# Antibody Fv design against the acetolactate synthase II small subunit

The target was the acetolactate synthase II small subunit from Gammaproteobacteria.

Target sequence: MRYQFEMTLRRAEGALVRVLGTTERRGFRPLTFEGAAGEDDDRWSLRMTVEGDRAASALQGQLAKLYDCLSVEVQPCR

Starting Fv, with VH and VL each numbered sequentially: VH: QVQLVQSGAEVKKPGASVKVSCKAFGYTFTSYFIHWVRQAPGQGLEWVGWIFPFFGSTNYAQKFQGRVTMTRDTSISTAYMELSRLRSDDTAVYYCARKNERSGGLDIWGQGTMVTVSS VL: DIQMTQSPSSVSASVGDRVTIACRASESIEDFLNWYQQRPGKAPQLLIYAADNLESGVPSRFSGSGSGTDFTLTINSLQPEDFATYYCQQYYISRWTFGGGTKLEIK

Here is the predicted structure of the unmutated complex.
Amino acid sequence: MRYQFEMTLRRAEGALVRVLGTTERRGFRPLTFEGAAGEDDDRWSLRMTVEGDRAASALQGQLAKLYDCLSVEVQPCR
Amino acid sequence: QVQLVQSGAEVKKPGASVKVSCKAFGYTFTSYFIHWVRQAPGQGLEWVGWIFPFFGSTNYAQKFQGRVTMTRDTSISTAYMELSRLRSDDTAVYYCARKNERSGGLDIWGQGTMVTVSS
Amino acid sequence: DIQMTQSPSSVSASVGDRVTIACRASESIEDFLNWYQQRPGKAPQLLIYAADNLESGVPSRFSGSGSGTDFTLTINSLQPEDFATYYCQQYYISRWTFGGGTKLEIK
């Protein structure tokens, strides 16, 4: 199953790496990863597509609990 | 101050479309999810969908798939919800609301836009 | 989608009473549950997030509890401004759902 995650992160050292690390540790394989600093300097806006056999809610819950993650939503890919 | 200001009330006939606007003030529009929630007279809250303004990504409640389109114009910090092929049971107050960064709840709500569908 | 069932659908109570409102999810949502208050003619306002955390500015007489599938909102020592409709809402998966609401009326 493929899922798309949409996130806002704090622009902290290591934040992007922690998102990717959490994704892989939870058994999801990143397929695409794109992001940029937003209009203000203290945030990243991030979109990633992942593949995995587990429920996307498991990954969403773990990402939502990261200190760096200010907001996260998930949807199935098409 | 942080606020969301919606367009005015609409009266439509069955089969028409309506487009409601939601203008953001006092915060970085592209950094926050905007949710649309409706409420029929005397009824509960019903989630319609969200838009992430940075990418323009959307997700809709299944019952609205194919009839709702959420868009935004980042240059004027405005989100839009368009609902097509209106029917009488679409009569409701339509709210936009901002998803809070920390809580994950809807902390800032627009004033609501009444959409009345009648023949 | 995850269904949210609130009970009771309405409750009558007096100022000073303690009221408990229940919310049940059709499957586990961990602690990803919010509570909203809606006064007549007004937009909803966030009261509680993540099952048991008070939103800023919310009086301490409000509290939330629960995890998994069963959740409660408790209002201690009801005040006149607390007569409103209360909604639970899950945000565990991307397609959000609200409970049907509980109307709190003056006895």

All structures and binding effects here were computed rather than measured, and could be mistaken.

## Trial 1

VH received F to N at position 54, F to K at 55 and E to M at 101. F54 had rested on target A36 and S45, and F55 on target E34, S45, L46 and R47. E101 had formed a salt bridge with target R43 and touched L70.

With these mutations, the complex was predicted to be far less stable than with the starting design, which remained the baseline. No reliable pose emerged. Removing both rings and a salt bridge probably stripped away too much support.

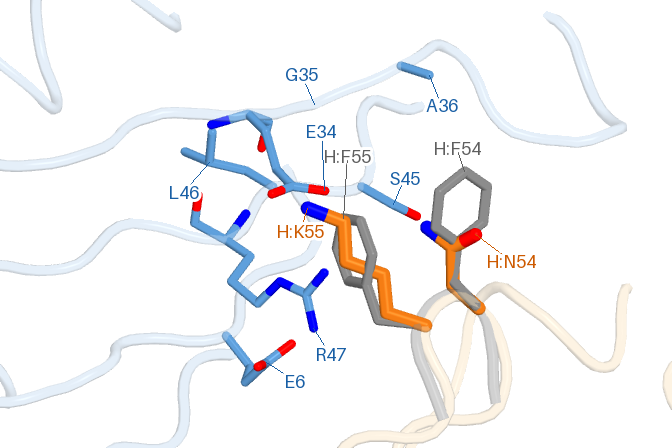
VH F to K at 55 and F to N at 54, overlaid on the earlier pose near target A36, S45 and R47, with old side chains gray, new ones orange and target residues blue. These views use one predicted model apiece and draw its polar contacts as dashes; the text follows the consensus of the predictions, so the two can differ.

## Trial 2

VH positions 33 and 54 both went from F to Y. F33 had lain against target E6, S71 and E73, and F54 against target A36 and S45.

This variant was predicted to bind much less tightly than the baseline. VH Y33 kept its neighbours and added a hydrogen bond to the target E6 backbone, but VH Y54 lost target A36, and nearby packing rearranged. The added hydroxyls may have disturbed closely fitted rings.

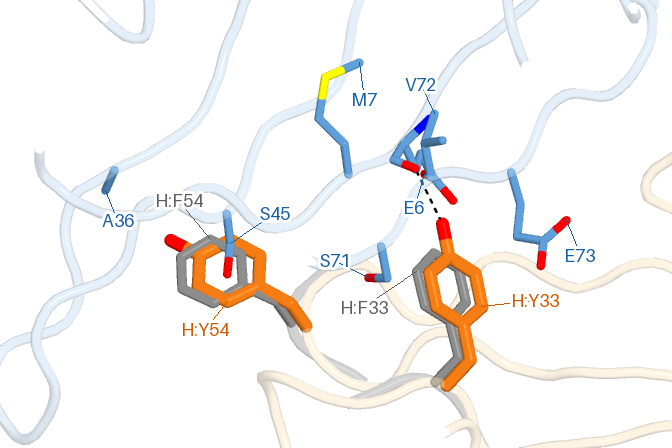
VH F to Y at 33 and 54, with target E6, A36, S45 and E73.

## Trial 3

VH took F to N at position 52 and K to I at 99. F52 had covered target E6, M7 and S45. K99 had hydrogen-bonded to target S71 and the V72 backbone and paired with E73.

Afterwards, the modelled binder held the target more loosely than the baseline did. VH N52 hydrogen-bonded to target E6, and VH I99 touched target S71. Neither seemed to replace the lost ring or the polar link to target E73.

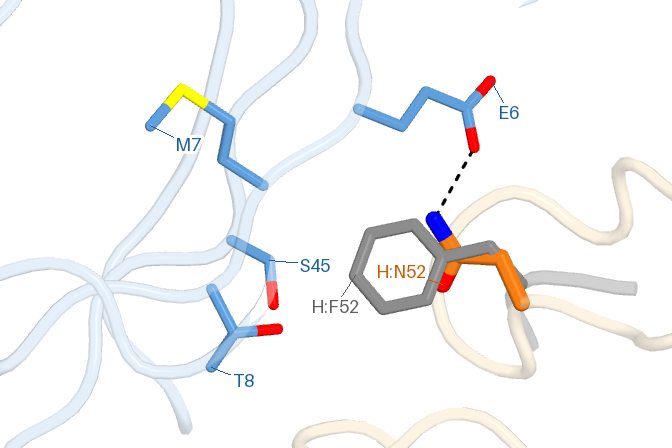
VH F to N at 52, with target E6, M7 and S45.

## Trial 4

The VH mutations were F to A at position 55, T to H at 58 and R to E at 102. F55 had covered target E34 and S45 to R47, the T58 backbone had bonded to target Q75, and R102 had sat near the like-charged target R10.

Here the mutations sharply lowered predicted binding. The binder could not be placed reliably. Any relief of charge repulsion was perhaps outweighed by shrinking VH F55 to a methyl group.

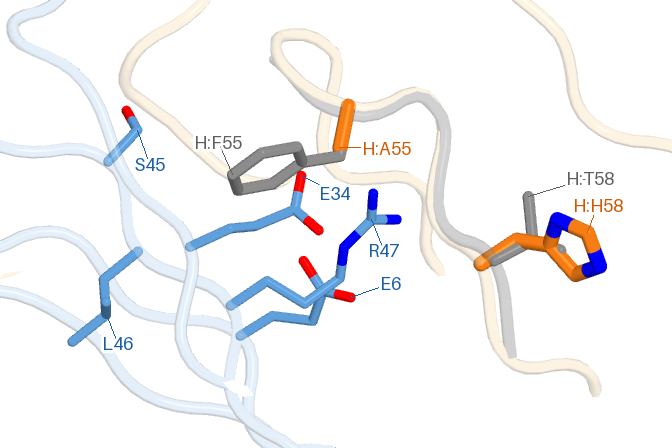
VH F to A at 55 and T to H at 58, overlaid on the earlier pose near target E34, S45 and R47.

## Trial 5

VH received T to K at position 30 and F to S at 55, and VL received I to S at 93. VH T30 had grazed target S45, VH F55 had covered its strand patch, and VL I93 had brushed target S57 and Q60.

Under these mutations, the computed interface became much weaker. Its geometry was uncertain, but a small polar serine was probably a poor substitute for the ring at VH 55.

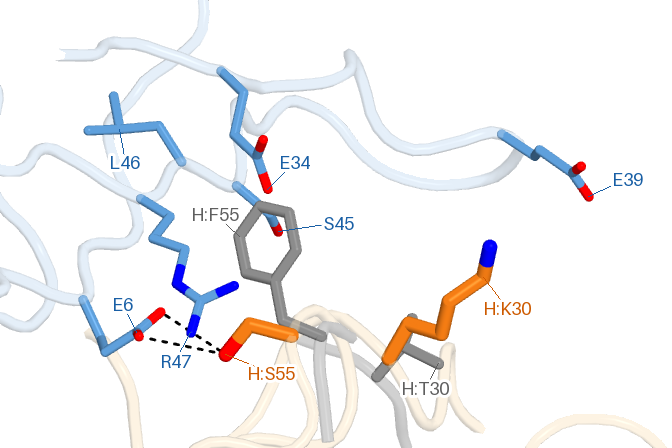
VH F to S at 55 and T to K at 30, with target E39, S45 and R47.

## Trial 6

E to T at VH position 101 was paired with I to S at VL position 93. The glutamate had engaged target R43 and L70, while the isoleucine had only skimmed target S57 and Q60.

The binder's predicted grip was greatly loosened, and no dependable pose was found. Threonine is short and uncharged, so loss of the salt bridge was a plausible cause, though it was not tested alone.

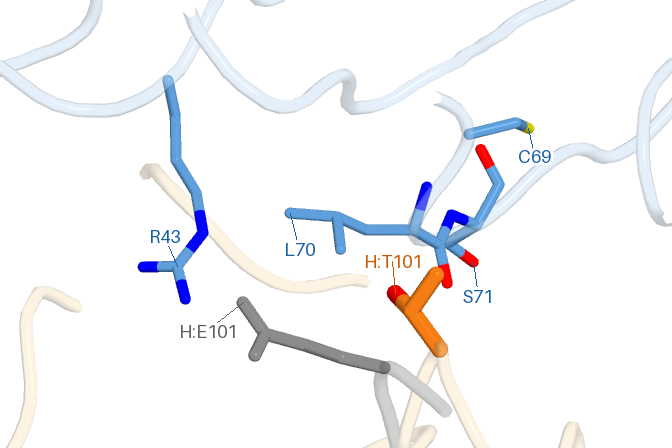
VH E to T at 101, overlaid on the earlier pose near target R43 and L70.

## Trial 7

VH took T to K at position 30 and E to I at 101, and VL took Y to V at 92. The old residues had respectively grazed target S45, engaged target R43 and L70, and leaned on target S57.

The resulting complex was expected to be far less stable, and its arrangement was unresolved. Isoleucine cannot pair with arginine, and valine may have been too short to reach the target helix.

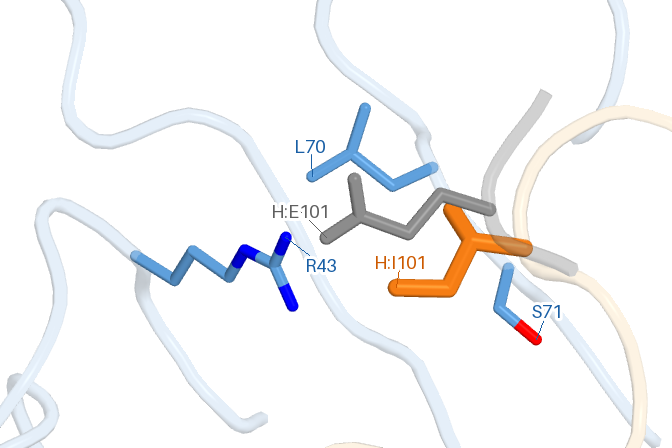
VH E to I at 101, with target R43, L70 and S71.

## Trial 8

The mutations were K to Y at VH position 99 and Y to Q at VL position 92. The lysine had bonded to target S71, V72 and E73, and the tyrosine had rested on target S57.

This variant was computed to bind far less tightly than the baseline, with no trustworthy pose. A bulky ring at VH 99 may have fitted poorly among those polar partners.

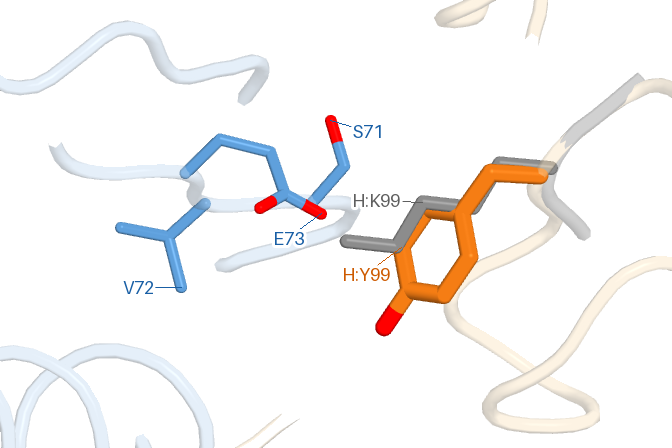
VH K to Y at 99, with target S71, V72 and E73.

## Trial 9

VH received H to Y at position 35 and R to G at 102. H35 had only just reached target E73, and R102 had stood near the positive target R10.

After these mutations, the binder was predicted to hold on more tightly, and it became the baseline. VH Y35 packed against and hydrogen-bonded to target E73, while VH G102 lightly touched target L70. Some packing on target E6 was lost, as was the bond from VH K99 to target V72. Reduced repulsion, the new hydrogen bond or both could explain the gain.

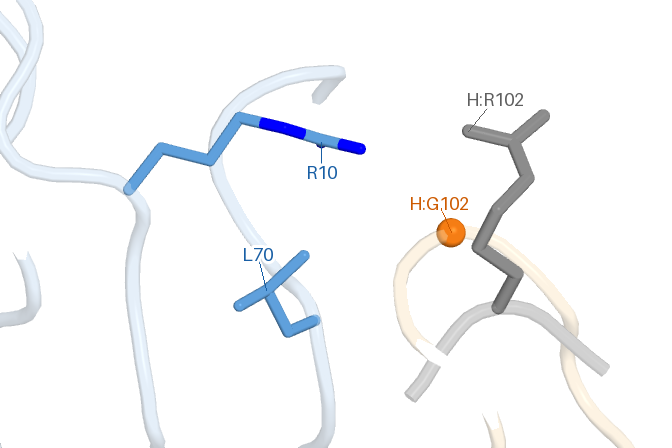
VH R to G at 102, with target R10 and L70.

## Trial 10

VH took Y to N at position 35 and F to T at 55, and VL took S to H at 94. VH Y35 had bonded to target E73, and VH F55 had covered target E34 and S45 to R47. VL S94 had hydrogen-bonded to target Q60, E73 and the V74 backbone.

Together these lowered predicted binding steeply. No pose was credible, but the likely cost was losing aromatic packing and disturbing the network around target E73 at once.

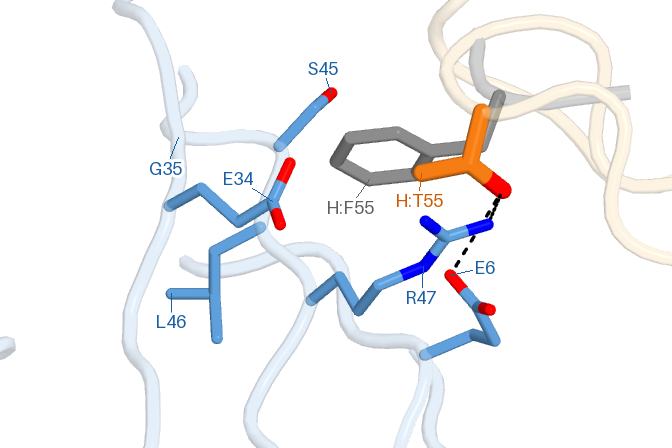
VH F to T at 55, with target E34, S45, L46 and R47.

## Trial 11

The VH mutations were S to W at position 31, F to W at 55 and S to I at 103. S31 had hydrogen-bonded to target T8 and D41, F55 had occupied its strand patch, and S103 had lacked a steady partner.

The modelled interface became weaker. VH W31 spread over target T8, D42 and R43, VH W55 traded target L46 for E6, and VH I103 reached target A64 and K65. The bulk may have displaced neighbours, since VH T28, F52 and T58 lost contacts with target D41, S45 and Q75 respectively.

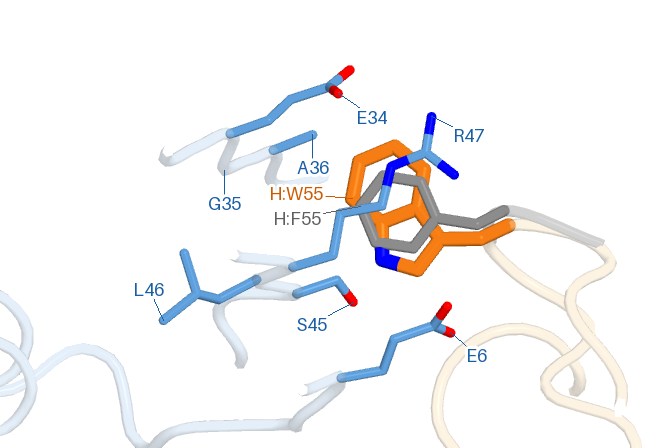
VH F to W at 55, with target E6, E34, S45 and R47.

## Trial 12

F to N at VH position 52 came with Y to A at VL 91 and Y to W at VL 92. VH F52 had covered target E6, M7 and S45, VL Y91 had brushed target Q60, and VL Y92 had touched target S57.

The predicted grip was loosened. VH N52 hydrogen-bonded to target E6, VL A91 had no steady partner, and VL W92 lay on target S57 and G61. Contacts with target V74 and Q75 were lost elsewhere. As in trial 3, a hydrogen bond may have been poor compensation for the ring at VH 52.

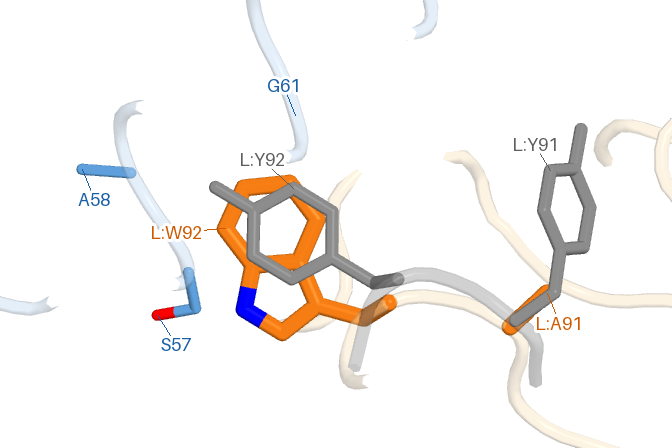
VL Y to W at 92 and Y to A at 91, with target S57, A58 and G61.

## Trial 13

VH received F to S at position 52, F to M at 54 and G to L at 102. The rings had together covered target E6, M7, A36 and S45, and the glycine had grazed target L70.

With these mutations, the complex was predicted to be much less stable. VH S52 hydrogen-bonded to target E6, VH M54 retained target A36 and S45, and VH L102 skimmed target R10. A small hydroxyl and a flexible chain probably could not reproduce the rings' broad, rigid surface.

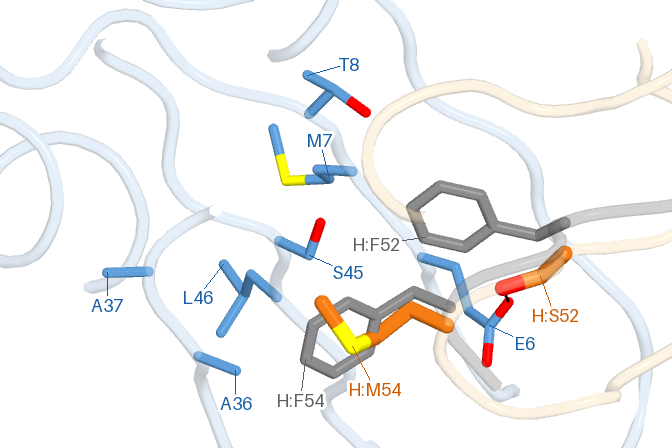
VH F to S at 52 and F to M at 54, with target E6, M7, A36 and S45.

## Trial 14

VH took T to S at position 28 and E to Q at 101, and VL took S to Y at 94. VH T28 had touched target D41, VH E101 had paired with target R43, and VL S94 had bonded to target Q60, E73 and V74.

This variant was expected to bind far less tightly than the baseline. VH S28 and Q101 hydrogen-bonded to target D41 and R43 respectively. VL Y94 lay along target V74 to P76 without the serine's hydrogen bonds. Losing those bonds and the salt bridge probably outweighed the new contacts.

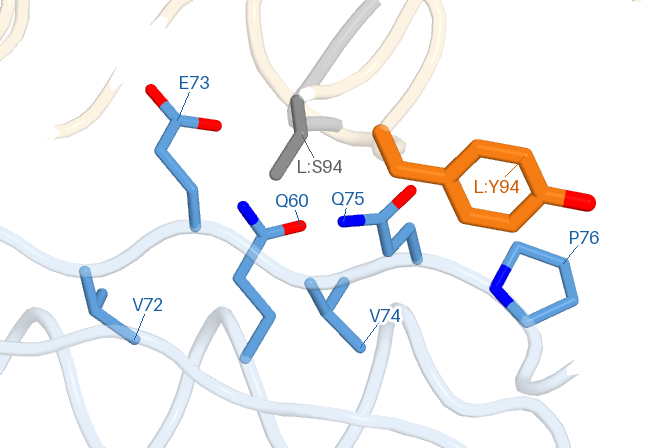
VL S to Y at 94, with target Q60, E73, V74 and P76.

## Trial 15

VH received W to H at position 50 and K to L at 99, and VL received S to Q at 94. The old residues had all met target E73, through packing, a salt bridge and a hydrogen bond respectively.

Afterwards, the modelled binder held on far more loosely, and its position could not be settled. Leucine offers a carboxylate no polar partner, so target E73 may have been left poorly satisfied.

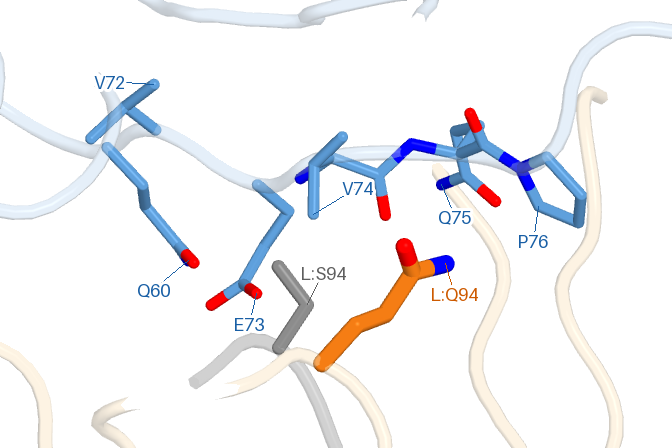
VL S to Q at 94, with target Q60, E73 and V74.

## Trial 16

VH took Y to W at position 32 and K to F at 99, and VL took Y to E at 92. VH Y32 had grazed target R43, VH K99 had paired with target E73, and VL Y92 had rested on target S57.

Here predicted binding fell sharply, leaving no reliable structure. A nonpolar ring near target E73 and lost aromatic packing on the helix were both plausible causes.

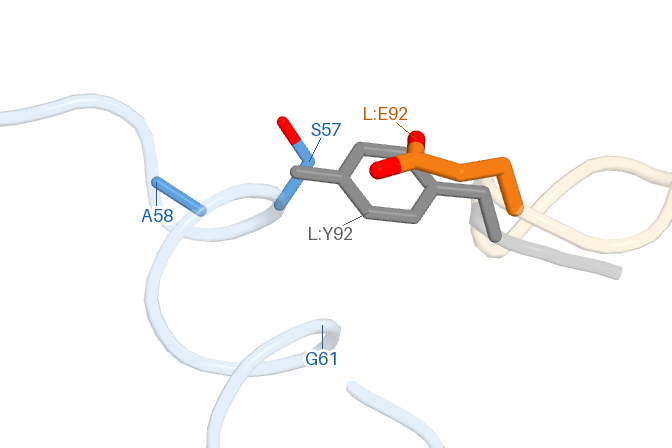
VL Y to E at 92, with target S57, A58 and G61.

## Trial 17

The VH mutations were S to D at position 31, Y back to H at 35 and W to N at 50. S31 had bonded to target T8 and D41, while Y35 and W50 had both contacted target E73.

Under these mutations, the predicted interface became stronger, and the variant became the baseline. The pose shifted. VH D31 kept the backbone bond to target T8 and formed a salt bridge with R43, despite lying near the negative target D40. VH H35 and N50 hydrogen-bonded to target E73 and Q75 respectively. Better polar pairing may have helped, though no mutation was isolated.

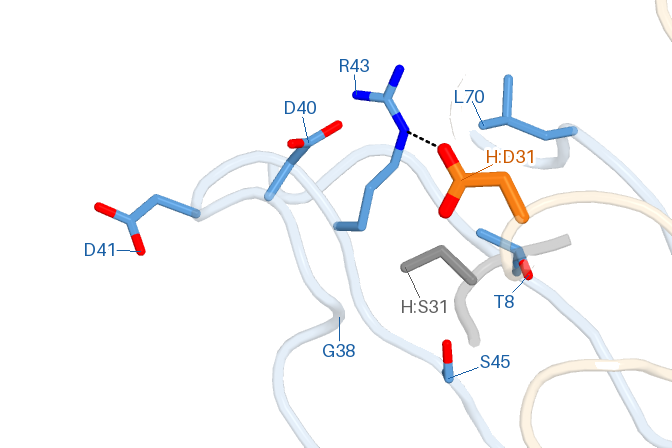
VH S to D at 31, with target T8, D40, R43 and L70.

## Trial 18

VH received K to N at position 99 and G to R at 104, and VL received I to S at 93. VH K99 had made a salt bridge with target E73 and a backbone hydrogen bond to target S71. The other two had lacked steady contacts.

The binder's predicted grip was tightened, and all three mutations were kept. VH N99 and N50 now hydrogen-bonded to target E73, and VH E101 gained a salt bridge with target R10, while VH Y32 lost its packing. A compact polar network may have replaced the lysine's charge pair. VH R104 and VL S93 had no steady target partners, so contacts did not explain any part they played.

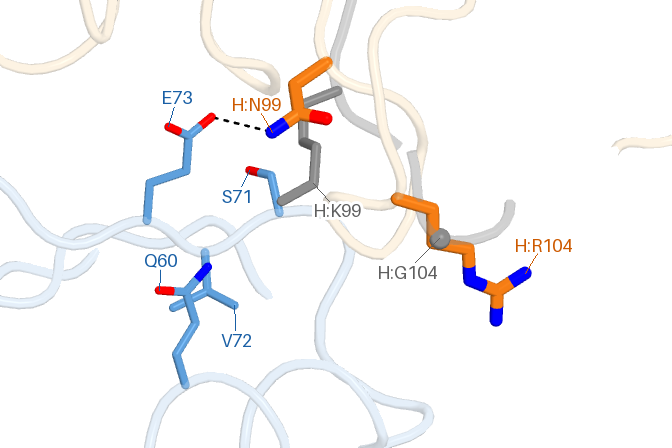
VH K to N at 99 and G to R at 104, with target Q60, S71 and E73.

## Final design and what the predictions favored

The trial 18 design was the best overall, with far better predicted binding than the start and a confidently modelled interface. It differed from the start by VH D31, N50, N99, G102 and R104, and VL S93.

Final sequence: VH: QVQLVQSGAEVKKPGASVKVSCKAFGYTFTDYFIHWVRQAPGQGLEWVGNIFPFFGSTNYAQKFQGRVTMTRDTSISTAYMELSRLRSDDTAVYYCARNNEGSRGLDIWGQGTMVTVSS VL: DIQMTQSPSSVSASVGDRVTIACRASESIEDFLNWYQQRPGKAPQLLIYAADNLESGVPSRFSGSGSGTDFTLTINSLQPEDFATYYCQQYYSSRWTFGGGTKLEIK

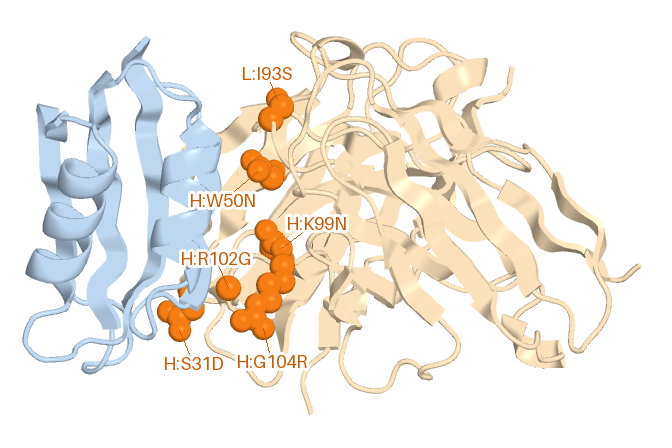
The whole final complex, with the target pale blue, the binder pale orange and side chains that differ from the start as orange spheres.

The predictions favored phenylalanines against the target's strands: VH F33 over target E6 and E73, and VH F52, F54 and F55 over target M7, A36 and S45 to R47. Every variant replacing one fared worse, even with tyrosine or tryptophan, although each carried other mutations too.

Around target E73 and Q75, they favored hydrogen-bonding side chains, finally VH H35, N50 and N99. Lysine or asparagine suited VH 99, whereas aliphatic and aromatic residues there appeared only in losing variants. Acidic VH D31 and E101 matched target R43 and R10, and glycine at VH 102 avoided a positive charge beside R10. In VL, they favored keeping Y92 against target S57 and the small S94 beside target V74.

They disfavored trading the phenylalanines for small polar residues, neutralizing VH E101, and adding bulk that won new contacts at the expense of existing ones.